A nanobody against a DUF1499 domain-containing protein

Our target was a DUF1499 domain-containing protein from Gammaproteobacteria: MTWPLLRACLIVLLSCAATKTMADERLKPCPESPNCVSSLASGDEHRIAPMSYGGDRATARLRLLAVLSQFENTEIIEDTERYLRVTVTSAVLRFIDDVTFFFDDEKALIQMRSASRSGYYDFGANRRRLEGIRQLYEQQ

Our starting binder was this nanobody, numbered sequentially rather than by an antibody scheme: QVQLQESGGGLVQAGGSLRLSCAASGSNVNPILMGWYRQAPGKQREFVAISVRGNKLSAGSVKGRFTISRDNAKNTVYLQMNSLEPEDTAVYYCNVLANNEEYWGQGTQVTVSA

The predicted pose of the binder on its target:
Amino acid sequence: MTWPLLRACLIVLLSCAATKTMADERLKPCPESPNCVSSLASGDEHRIAPMSYGGDRATARLRLLAVLSQFENTEIIEDTERYLRVTVTSAVLRFIDDVTFFFDDEKALIQMRSASRSGYYDFGANRRRLEGIRQLYEQQ
Amino acid sequence: QVQLQESGGGLVQAGGSLRLSCAASGSNVNPILMGWYRQAPGKQREFVAISVRGNKLSAGSVKGRFTISRDNAKNTVYLQMNSLEPEDTAVYYCNVLANNEEYWGQGTQVTVSA
């Protein structure tokens, strides 16, 4: 009579694993190269503060979209209930940076990551981008 | 209070075009952001395009085919949809941020037949 319980346990485990894997890929850790910053990073060379938001998540998300619309060469690649992902292409060297925002309702924080797809040094571009976004977001 | 009035949906063959409109009205209406989202059957609502203070932002999937525009005097946003494909079939929702609050239209159906 243990056979049905075994199947139930496997279903639960598979569900948990799938959920964790998807979340990890969107806010994956920074590589060792300096061209990545993340609010979830522990090392000072990669760490950046998250943004905080008041009010509900839906309004916070629209306010962030309004900020992002002020940046040229920006394209939305994902906009779901909790994630906003864009690409930014640099004007000079045509590098592509991936910028991800995760709305963490439990902490009322927007977790964020900005990383270059290629190269090694970004000369602080990813950090300056996120700090600029924060500055505009907080002025609203 | 802001009321949204959407129009322009319908049935069209692949390769065709449609133009959606959404007018915002009410007291103290001064929309900062006006835009469009869509939801296909069985899928999550997804971003299409926004217009804010003369700036525009659109999803990569519709870039080059869909154009958002805005008439600020009428508080109206438009979505010109060209080169429509069956995958564009969805309910299209107007979305507005005004008075620090989010408003949604009731949606207009767009159906693209093969």

The site was a target helix, bearing R61, L62, L65, A66, L68 and S69, and the neighboring strand residues T74, E75, I76 and D79. The binder met the helix mainly with its three CDR loops, and the strand with CDR2 and the framework. All structures and binding effects here were computed, and none was measured. Each mutant was built on the incumbent, the best design up to that point.

We began in CDR3, where the A98I form of the binder was predicted to grip the target less tightly. Neither alanine nor the bulkier isoleucine made lasting contact with the target, so the contacts left the loss unexplained. The starting design stayed.

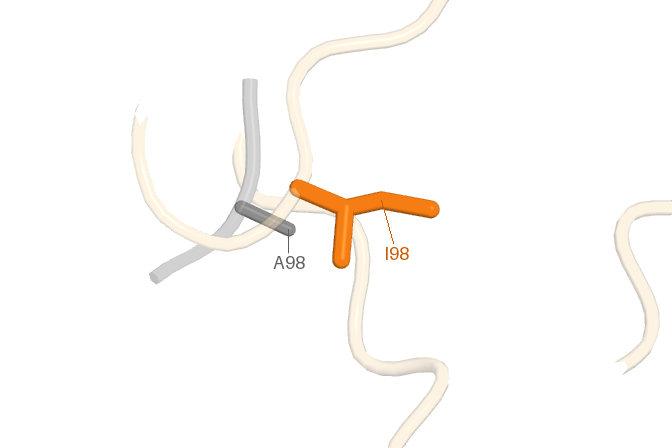
A98I, with no target residue near enough to draw; close-ups show the old side chain in gray, the new in orange and target residues in blue. Each close-up shows one of several predicted models, with close polar atoms joined by dashes; the discussion ignores those that don't recur across predictions.

I32F, placed in CDR1, appeared favorable to predicted binding. Isoleucine had no stable partner, whereas phenylalanine rested against the target's A66. Alanine leaves room on a helix surface, and the longer aromatic side chain plausibly reached over to cover it. This mutant became the incumbent.

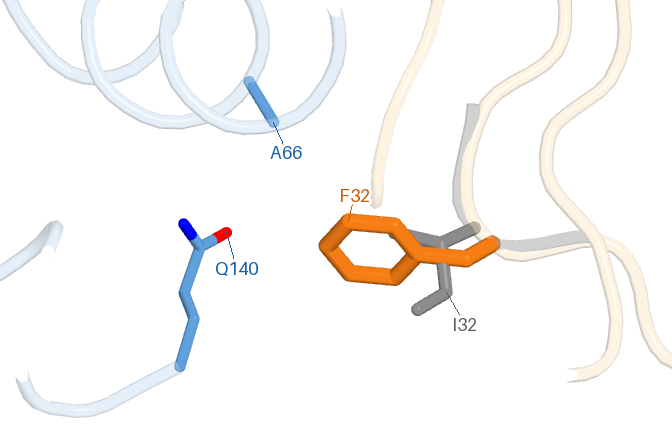
I32F, with target residues A66 and Q140.

Following S58Y/E101V, the binder was predicted to bind more strongly. In CDR2, Y58 made the same backbone-to-backbone hydrogen bond with the target's I76 as serine had. In CDR3, position 101 stayed out of regular contact. Nothing there accounted for the gain, and neither mutation could be credited alone. Both were carried forward.

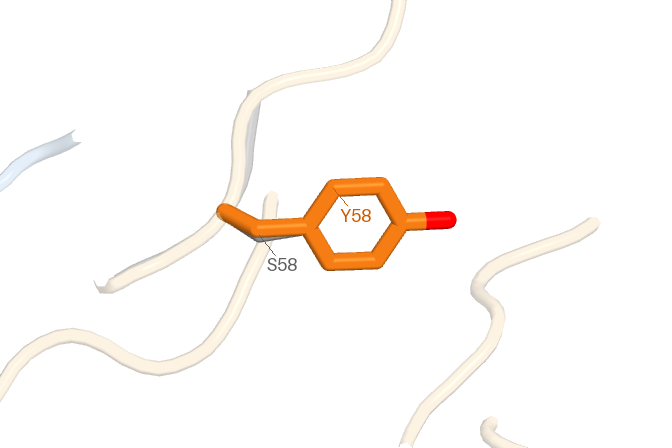
S58Y, with no target residue near enough to draw.

Judged against the incumbent, N100D/E102N in CDR3 conferred essentially no change in predicted binding. At position 100, a hydrogen bond to the target's R63 became a salt bridge. Position 102 still lay against the target's L62 but gave up its salt bridge to R61. One charge pair was traded for another, and the effects may have cancelled. The incumbent stayed.

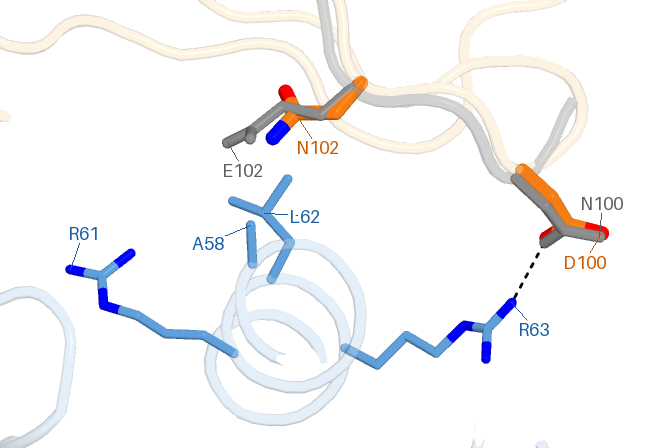
N100D/E102N, with target residues A58, R61, L62 and R63.

As a result of L33F/N95H, a great deal of predicted affinity was lost. F33 in CDR1 met the target's L62 as leucine had, and H95 in CDR3 pressed on it where asparagine had only grazed it. Elsewhere, the binder's F47 lost the target's L65, its L57 lost L68, and its E102 lost the bridge to R61. Two rings crowding one leucine may have levered the surfaces apart. The pair was dropped.

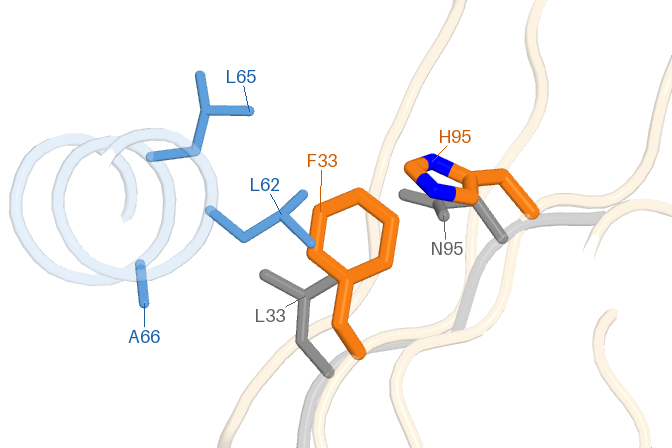
L33F/N95H, with target residues L62, L65 and A66.

The Y58I form was predicted to hold the target less tightly, and was set aside. This CDR2 position lost its backbone hydrogen bond to the target's I76. Serine and tyrosine had both supported that bond despite their different sizes, so isoleucine's branching next to the backbone may have shifted the chain.

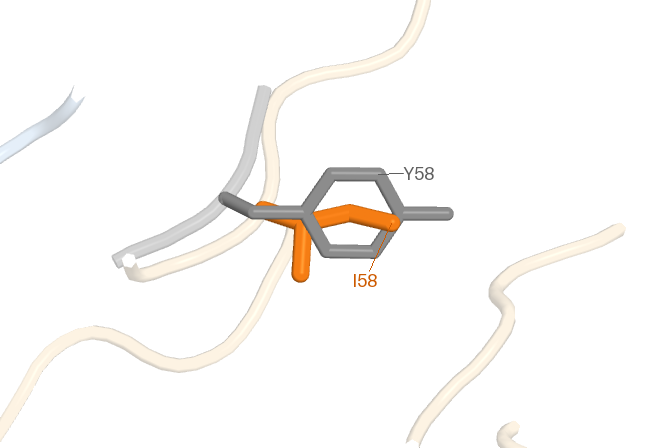
Y58I, with no target residue near enough to draw.

L57A, in the same loop, proved highly unfavorable to predicted binding. Leucine had nestled among the target's L68, S69, T74 and I76, spanning helix and strand. With alanine, the binder could no longer be placed reliably on the target. The likely reason was that a methyl group could not fill this largely nonpolar groove. Leucine stayed.

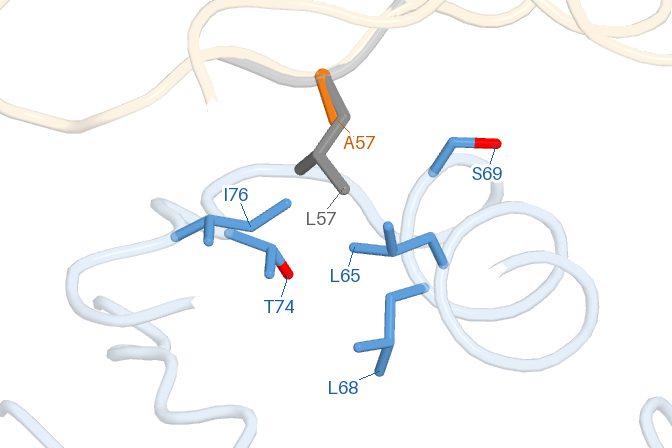
L57A, with target residues L65, L68, S69, T74 and I76.

Following I50R/V52I, both in CDR2, the binder was expected to bind far more weakly. I50 had lain against the target's L65 and V52 against A66, but the mutant had no trustworthy bound arrangement. Burying arginine's charge against a leucine would be costly, although this pair could not tell us which mutation did the damage. Neither was kept.

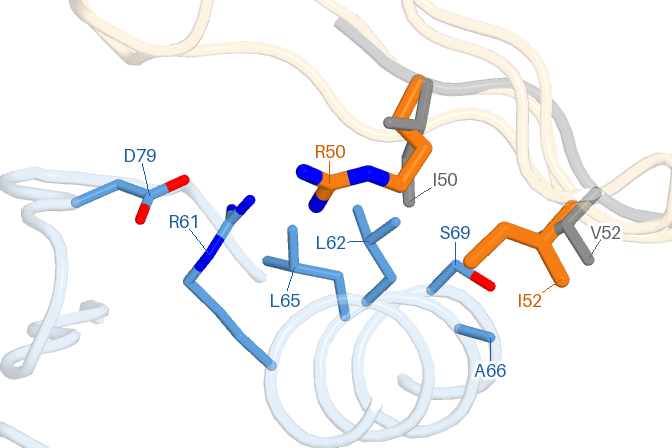
I50R/V52I laid onto the earlier design's pose, with target residues including L62, L65 and A66.

Judged against the incumbent, V52I alone conferred greatly diminished predicted binding. Isoleucine still touched the target's A66, but the binder's framework F47 came away from L65. The fit was apparently so close that one extra carbon disturbed packing nearby. This mutation could thus have explained much of the previous loss, and valine stayed.

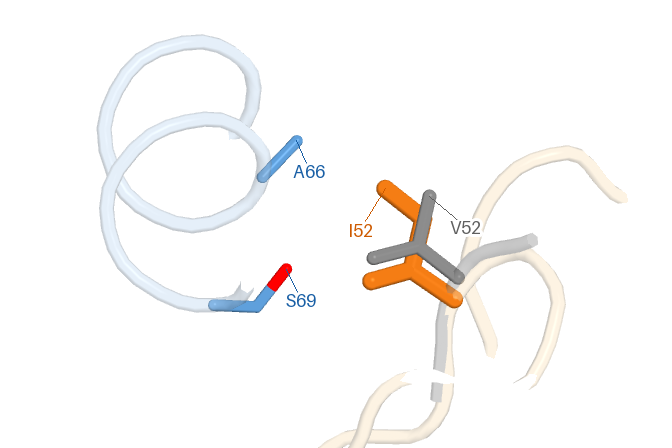
V52I, with target residues A66 and S69.

With L33V/V52I, predicted affinity fell sharply, and the incumbent stood. I52 again sat on the target's A66, while the shorter V33 in CDR1 only brushed L62 and A66, where leucine had packed against L62. Trimming one side chain did not make up for enlarging the other. Since V52I was already damaging, the cost of L33V itself remained unknown.

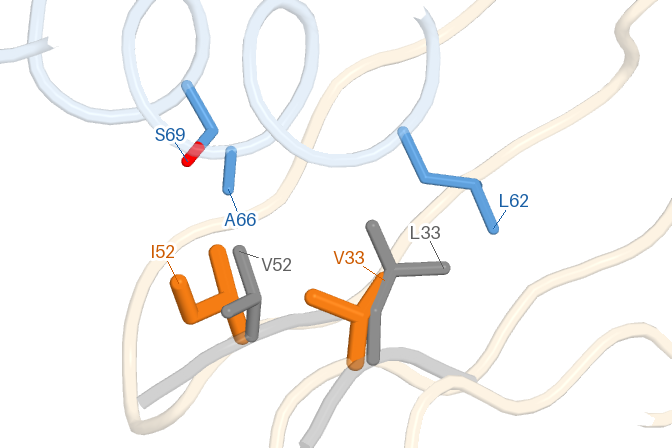
L33V/V52I, with target residues L62, A66 and S69.

The V52A/L97I form was predicted to grip the target much less tightly. V52 had covered the target's A66 and L97, in CDR3, had covered L62; the mutant yielded no dependable complex. Alanine may have left a gap, or isoleucine's different branching may have fitted L62 poorly. We could not separate the two, and neither went forward.

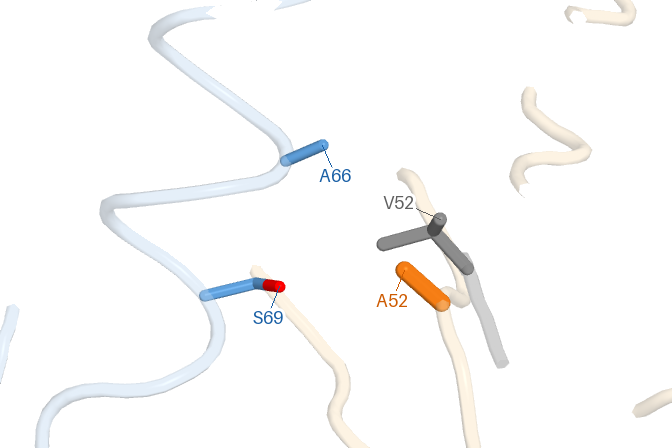
V52A, with target residues A66 and S69.

R53N/N100D, placed in the incumbent, came out favorable to predicted binding. Position 53 in CDR2 had no persistent contact before or after. In CDR3, D100 again turned a hydrogen bond with the target's R63 into a salt bridge, this time with the binder's E102 retained. Both mutations made the binder more negative, which plausibly suited a helix bearing two arginines, though neither was tested alone. This mutant became the incumbent.

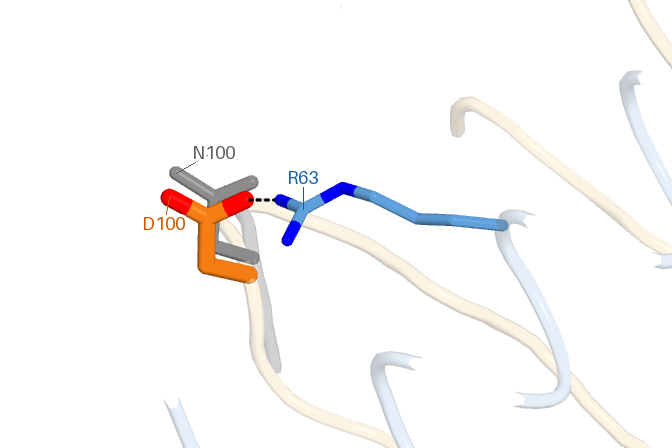
N100D, with target residue R63.

Following L57V/N95W, the binder was predicted to bind much more weakly, and no credible docked structure emerged. Valine shortened the CDR2 side chain that had reached the target's L68, S69, T74 and I76, while tryptophan added CDR3 bulk where asparagine had skimmed L62. The first echoed L57A and the second N95H, so either could have been responsible. Both were dropped.

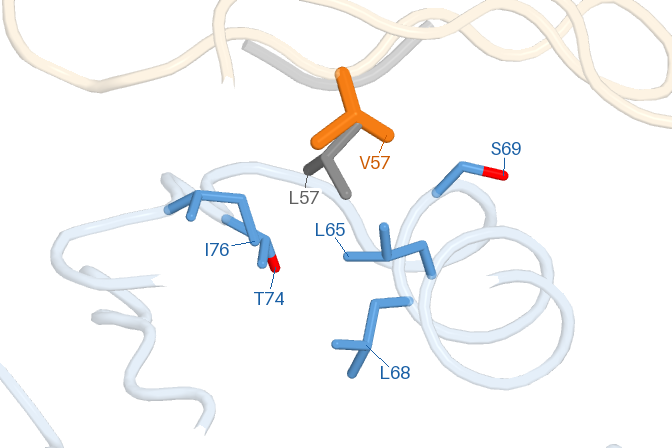
L57V laid onto the earlier design's pose, with target residues L65, L68, S69, T74 and I76.

Against the incumbent, L33M/N55K conferred far poorer predicted binding and was rejected. Methionine in CDR1 kept the target's L62 and added A66, and lysine in CDR2 lay on S69 as asparagine had. The contacts did not explain the drop. Methionine's flexibility or lysine's positive charge might have contributed.

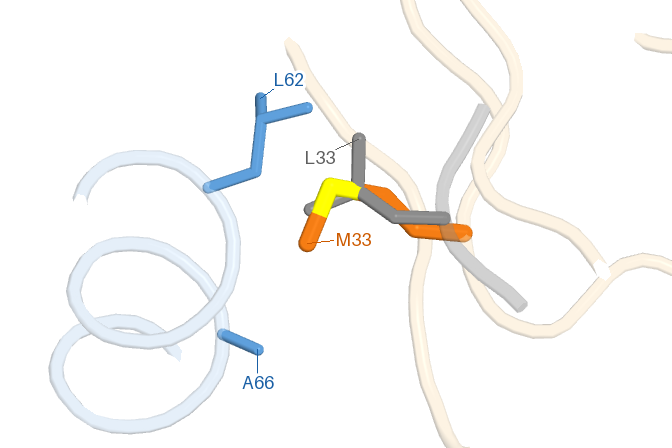
L33M, with target residues L62 and A66.

As a result of L97T/D100E in CDR3, predicted affinity was heavily reduced. The smaller, polar threonine hardly reached the target's L62, and glutamate, though charged like aspartate, lost the bridge to R63. The binder's L33 also left L62, and its E102 lost R61. Together the mutations seemed to loosen the hold on this end of the helix, and the incumbent stayed.

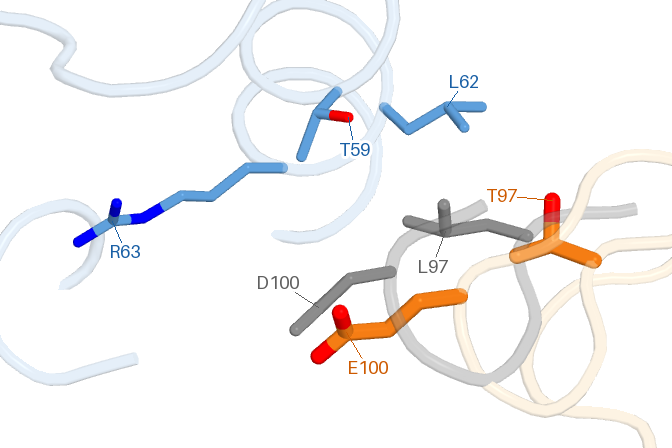
L97T/D100E, with target residues T59, L62 and R63.

The best design overall carried I32F/R53N/S58Y/N100D/E101V. It was predicted to bind far better than the start, with a confidently modelled interface: QVQLQESGGGLVQAGGSLRLSCAASGSNVNPFLMGWYRQAPGKQREFVAISVNGNKLYAGSVKGRFTISRDNAKNTVYLQMNSLEPEDTAVYYCNVLANDVEYWGQGTQVTVSA

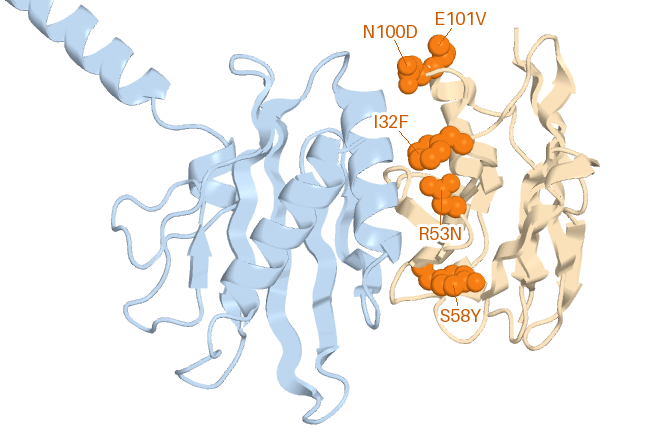
The final complex, with the target in pale blue, the binder in pale orange and side chains that differ from the start as orange spheres.

So what did this target want? The predictions favored a closely fitted nonpolar core. The binder's L57 filled the groove between helix and strand, and its V52 sat on the target's A66; these had the clearest single-mutation evidence, along with the gain from phenylalanine at 32. The binder's L33 and L97 covered the target's L62, and its F47 and I50 covered L65.

Around that core, the favored design placed acidic binder residues opposite target arginines, D100 at R63 and E102 at R61. The binder's K63 paired with the target's E75, its Y37 hydrogen-bonded to R61 and D79, and its backbone at Y58 and G60 bonded to I76. The predictions argued against shrinking the binder's L57, enlarging V52 or putting isoleucine at 58. Less certainly, because the mutations came in pairs, they also discouraged replacing L33 or L97, adding bulk at 95, introducing positive charge at 50 or 55, and lengthening D100.